Interviewer: The target is a GFA family protein from Sphingomonadaceae: MIIASCHCGGVELELPRAPEEILQCNCSICRKSGFMGVYYRDGEVAVRGAVDGYVRSDMAEPPCMTMWRCKTCGILTHWTLLDEWPYADMPRPDRMGVNARLLDPALIEGLPVQHNDGASM

The starting binder is a nanobody: QVQLVESGGGLAKPGGSLRLSCVATGTIFSGSTLGWYRQAPGKDRELVAEILGRSSPAYADSVKGRFTISRDDAKNAVYLQMSDLKSEDTAVYYCNIFRLLPGDTHFRLSDYWGQGTRVTVSS

Where do they meet?

Designer: The binder's CDR1 and CDR2 loops face a charged target patch around Glu20, Glu21, Arg41 and Arg95, while CDR3 reaches target Arg56, Glu61 and Met121. Numbering is sequential along each chain, not an antibody scheme. All structures and outcomes here are computed rather than measured.

Interviewer: Binder Ser55, in CDR2, hydrogen-bonds to target Glu20 through backbone and side chain. True or false: with Ser55His, predicted binding weakens.

Designer: False; it is about the same. Histidine keeps a side-chain bond to target Glu20 and rests against it and Arg17, perhaps offsetting the lost backbone bond. The starting sequence remains the working design.

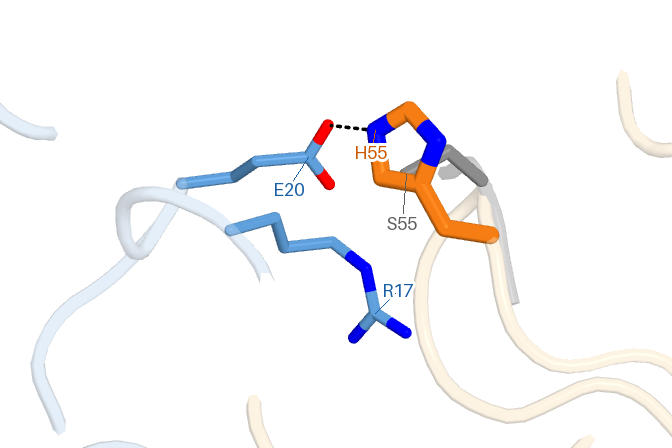
Ser55His, with the old side chain gray, the new one orange, and target Arg17 and Glu20 blue. Dashes in these pictures mark polar contacts in a single prediction; only those that persist from model to model count as bonds in the text.

Interviewer: Binder Thr105, in CDR3, pairs its backbone with those of target Ala60 and Met121. Does Thr105Arg raise, lower or preserve binding?

Designer: It raises predicted binding, and Arg105 joins the working design. The backbone bonds persist with no new side-chain partner, so the contacts don't readily explain the gain.

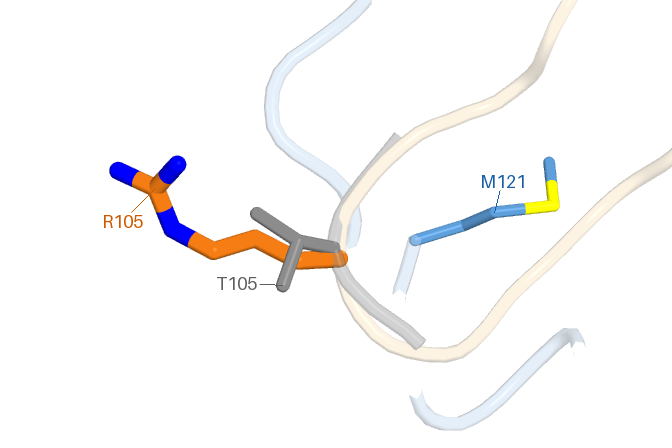
Thr105Arg beside target Met121.

Interviewer: Next door, binder His106 hydrogen-bonds to target Glu61 and lies against Met121, pairing with its backbone. How does His106Tyr affect the thermodynamic favourability of binding?

Designer: It goes down in the prediction, so histidine stays. Tyrosine keeps the backbone pairing and touches target Ala60, Glu61 and Met121, but loses the Glu61 hydrogen bond. Extra packing apparently cannot replace that polar link.

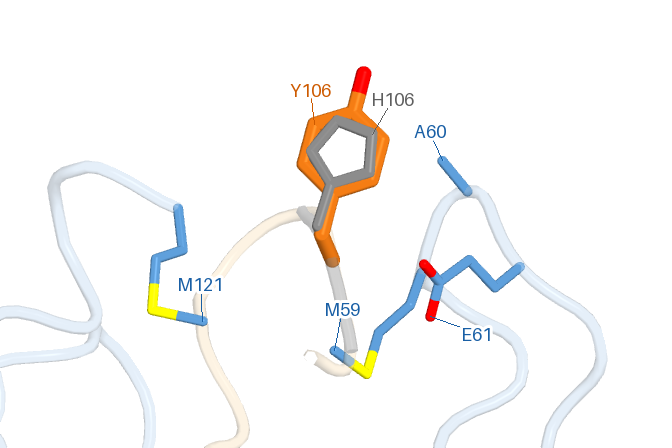
His106Tyr among target Met59, Ala60, Glu61 and Met121.

Interviewer: Binder Ser32, in CDR1, only grazes target Arg95. Help me understand what Ser32Arg does to recognition.

Designer: Predicted recognition suffers, and serine stays. Arginine merely brushes target Gln114, while binder Gly31 loses its bond to target Arg95 and binder Arg71 its salt bridge to target Glu21. A long, positive side chain near Arg95 may unsettle the patch.

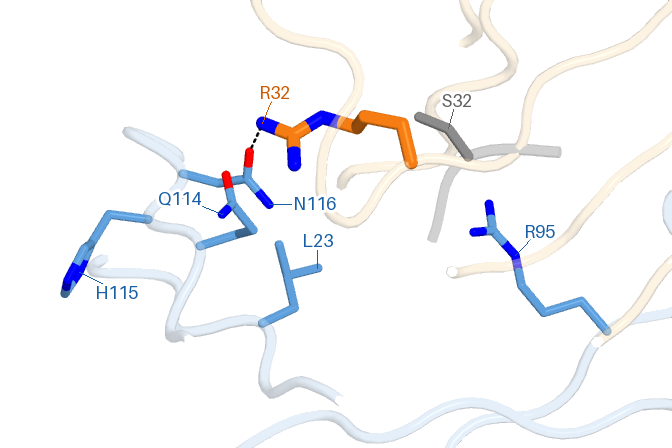
Ser32Arg with target Leu23, Arg95, Gln114, His115 and Asn116.

Interviewer: In CDR3, binder Asp104 sits against target Cys27 and Ser28 and bonds to the backbones of Ser28 and Gly118. True or false: Asp104Tyr binds less well than the working design.

Designer: True, by prediction, so aspartate stays. Tyrosine bonds to target Arg56 and Asn116 but gives up aspartate's hydrogen bonds, and binder Gly103 and His106 lose bonds too. The ring probably rearranges a loop that a small carboxylate holds in place.

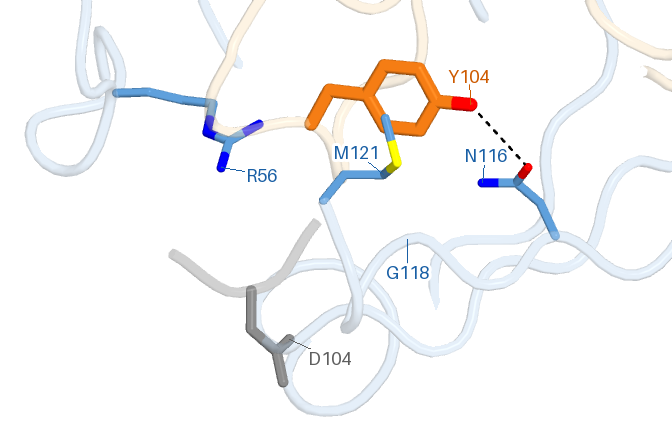
Asp104Tyr with target Arg56, Asn116, Gly118 and Met121, the old binder overlaid on the new pose.

Interviewer: Binder Phe29, in CDR1, just reaches target Gln114. Is binding raised, lowered or preserved by Phe29Leu?

Designer: Preserved, in the model. Leucine has no consistent target contact, suggesting the ring contributes little to the interface. The working design keeps phenylalanine.

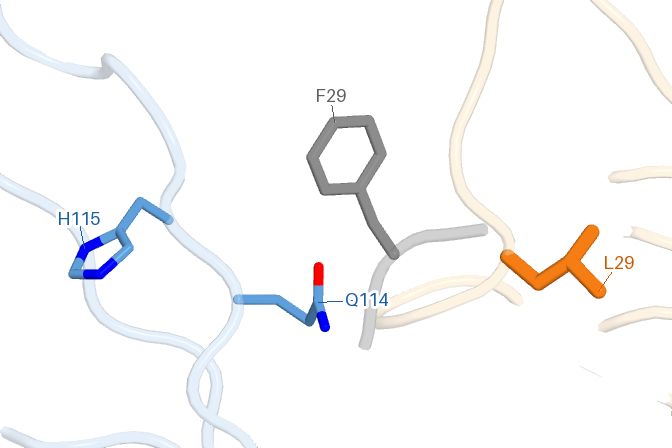
Phe29Leu with target Gln114 and His115.

Interviewer: Binder Ile28 also skims target Gln114. What does Ile28Pro do to the favourability of binding?

Designer: It is essentially unaffected in the prediction, and isoleucine stays. Proline makes no lasting target contact. The salt bridge from binder Arg71 to target Glu21 disappears here too, so it seems dispensable.

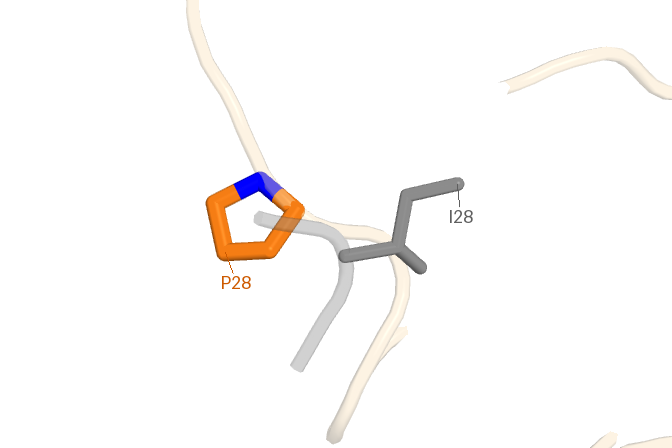
Ile28Pro, with no target residue near enough to draw.

Interviewer: Binder Gly103, in CDR3, bonds through its backbone to target Arg56. I wonder how Gly103Tyr affects recognition.

Designer: Recognition is predicted to suffer, so glycine stays. The complex cannot be modelled reliably, leaving no contacts to interpret. The loop may need glycine's small size or its unusual range of backbone angles.

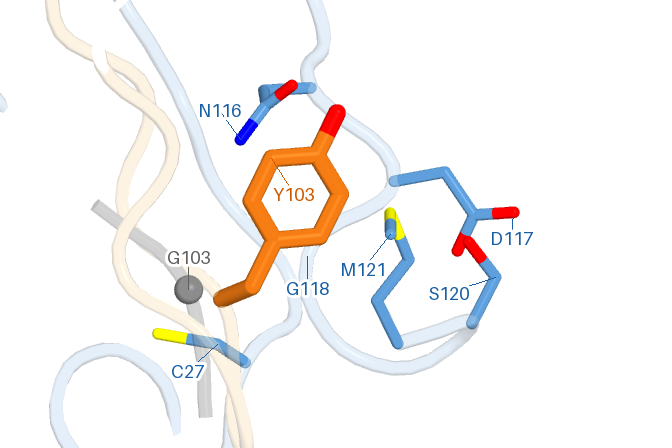
Gly103Tyr with target Cys27, Asn116, Asp117, Gly118, Ser120 and Met121.

Interviewer: Binder Arg105 holds target Ala60 and Met121 backbone to backbone. True or false: Arg105Ile weakens binding.

Designer: True; predicted binding is far worse, and arginine stays. No trustworthy arrangement emerges. Since threonine serves and arginine does better, this position may prefer a polar or flexible side chain to a stiff hydrophobic one.

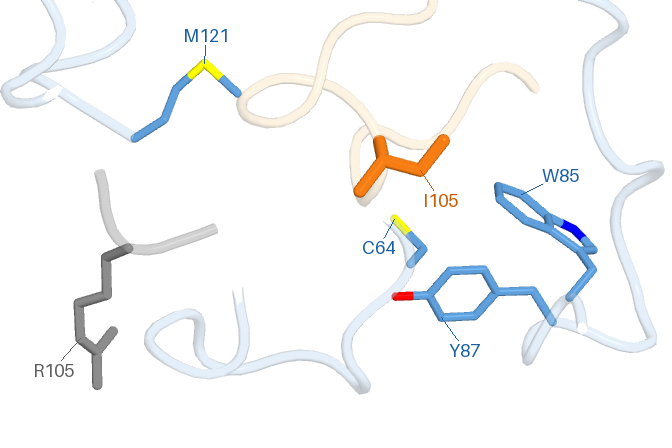
Arg105Ile laid onto the earlier design's pose, with target Cys64, Trp85, Tyr87 and Met121.

Interviewer: In the working design, Leu100 of CDR3 leans on target Leu81 and Arg95. Does Leu100Phe raise, lower or preserve binding?

Designer: It raises predicted binding, and Phe100 is carried forward. The ring nestles among target Cys64, Met65, Trp79, Leu81 and Pro93. A broad aromatic side chain probably fills this hydrophobic hollow more completely than leucine, shielding more of it from water.

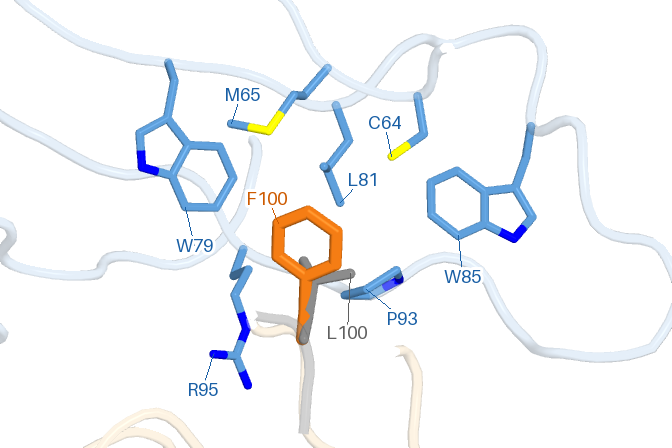
Leu100Phe among target Cys64, Met65, Trp79, Leu81, Trp85, Pro93 and Arg95.

Interviewer: Binder Glu50, in CDR2, forms a salt bridge and a backbone bond with target Arg41, but lies near the like-charged target Asp94. How does binding favourability respond to Glu50Leu?

Designer: It falls in the model, so glutamate stays. Leucine loses the hold on target Arg41 and scarcely meets Asp94. The salt bridge likely outweighs any repulsion that removing the charge relieves.

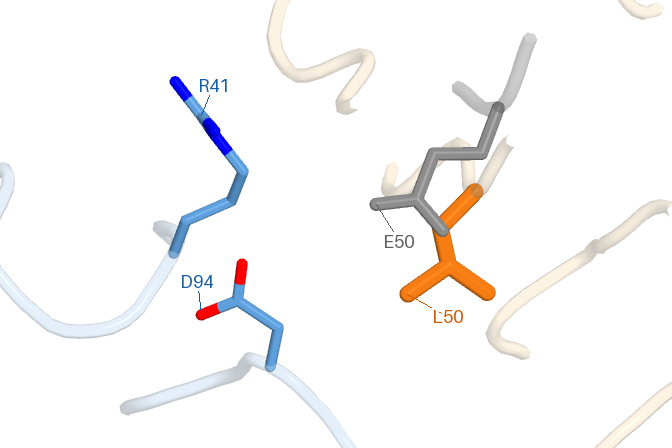
Glu50Leu with target Arg41 and Asp94.

Interviewer: Binder Gly53, also in CDR2, has only glancing contact with target Glu21. Can you explain the effect of Gly53Leu on recognition?

Designer: Predicted recognition looks essentially the same. Leucine settles against target Glu21, but binder Leu52, Arg54 and Ser56 lose contacts, possibly cancelling the benefit. The working design keeps glycine.

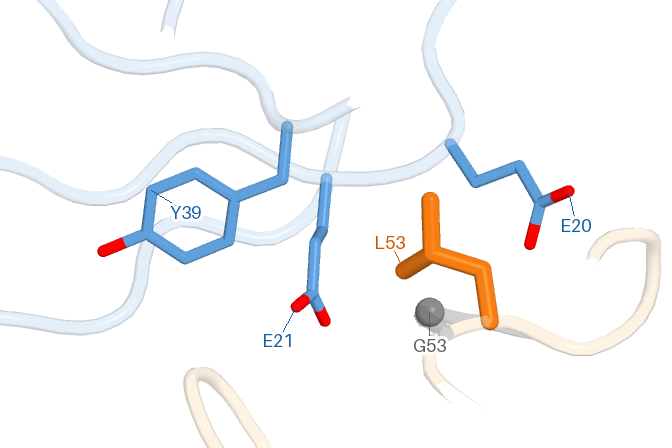
Gly53Leu with target Glu20, Glu21 and Tyr39.

Interviewer: Back to binder Ser32, at the fringe of target Arg95. True or false: with Ser32Glu, the binder no longer binds as well.

Designer: False; it is expected to bind about as well, and serine stays. Glutamate also only grazes target Arg95, forming no salt bridge. This position seems to tolerate negative charge better than positive, without rewarding it.

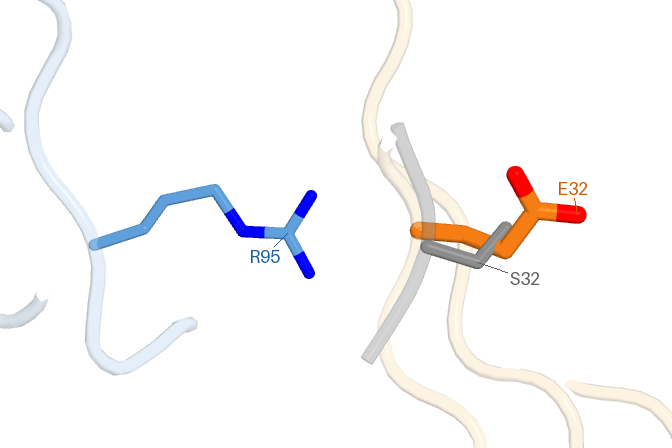
Ser32Glu beside target Arg95.

Interviewer: Binder His106 touches target Glu61 and Met121 and hydrogen-bonds to both. Indicate whether His106Pro raises, lowers or preserves binding.

Designer: It lowers predicted binding sharply, so histidine stays. The binder's placement is too uncertain to read. Proline lacks both histidine's polar ring and a backbone amide hydrogen, so it may also break the pairing with target Met121 that tyrosine preserves.

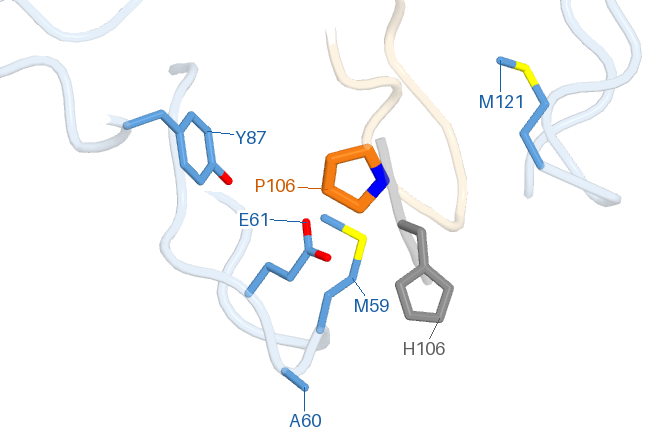
His106Pro with target Met59, Ala60, Glu61, Tyr87 and Met121.

Interviewer: Binder Gly31, in CDR1, makes a backbone hydrogen bond to target Arg95. How is the favourability of binding affected by Gly31Phe?

Designer: It goes up in the prediction, and Phe31 enters the working design. Its backbone now bonds to target Glu21, and it lies against Glu21, Ile22, Leu23, Tyr39 and Gln114. Binder Phe100 and Pro102 gain backbone bonds to target Tyr39 and Asn116, respectively. Covering this partly hydrophobic surface probably outweighs the contacts lost at binder Glu50 and Phe107.

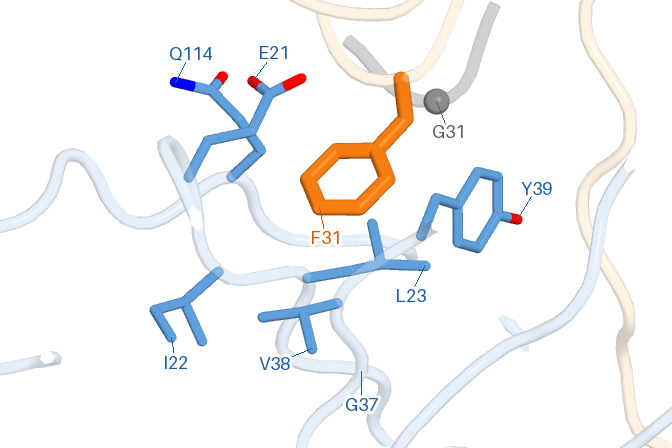
Gly31Phe with target Glu21, Ile22, Leu23, Gly37, Val38, Tyr39 and Gln114.

Interviewer: Binder Phe107, in CDR3, rests on target Cys64. I wonder what Phe107Pro means for recognition.

Designer: Modelled recognition suffers, and phenylalanine stays. Proline touches target Trp85, Tyr87 and Met90 as well as Cys64, but binder Ser55 and Phe100 lose backbone bonds to the target. Its rigid backbone may shift how the binder sits, despite the wider local contact.

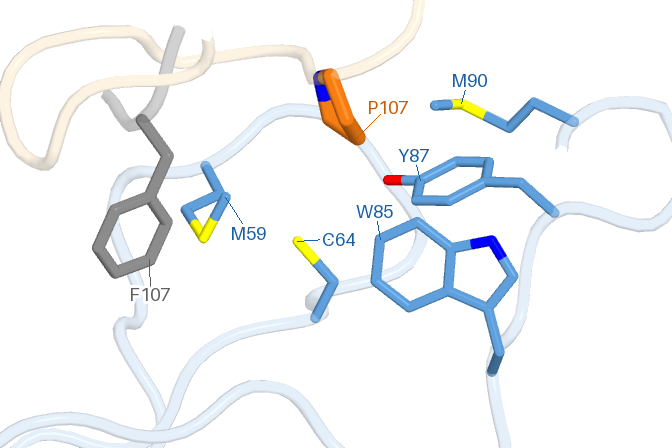
Phe107Pro with target Met59, Cys64, Trp85, Tyr87 and Met90, the old binder overlaid on the new pose.

Interviewer: Which design comes out best overall?

Designer: Gly31Phe/Leu100Phe/Thr105Arg. It is predicted to bind far better than the start, with moderate confidence in the modelled interface. Its sequence is: QVQLVESGGGLAKPGGSLRLSCVATGTIFSFSTLGWYRQAPGKDRELVAEILGRSSPAYADSVKGRFTISRDDAKNAVYLQMSDLKSEDTAVYYCNIFRFLPGDRHFRLSDYWGQGTRVTVSS

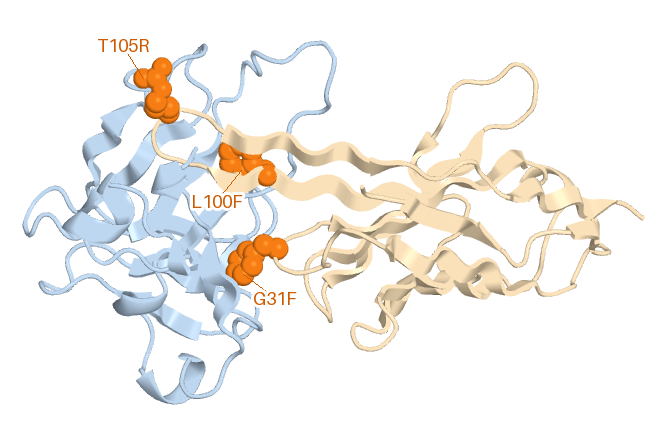
The whole final complex, target pale blue and binder pale orange, with the Gly31Phe/Leu100Phe/Thr105Arg side chains as orange spheres.

Interviewer: What does this target want from a binder?

Designer: The predictions favour aromatic rings where hydrophobic surface is available: binder Phe31 against target Ile22, Leu23 and Tyr39, and binder Phe100 against target Trp79, Leu81 and Pro93. In CDR2, they favour an acidic Glu50 opposite target Arg41.

They also favour an intact hydrogen-bond network along the binder's CDR3: tiny Gly103 at target Arg56, compact, acidic Asp104 at target Ser28, and His106 at target Glu61. Arginine is the best residue tried at binder position 105, although its bonds come from the backbone.

They argue against tyrosine at binder positions 103, 104 or 106, proline at 106 or 107, isoleucine at 105, arginine at 32 and leucine at 50. The mutations tried at 28, 29, 53 and 55 make little predicted difference. Added bulk appears to pay where it covers hydrophobic target surface while leaving that CDR3 network in place.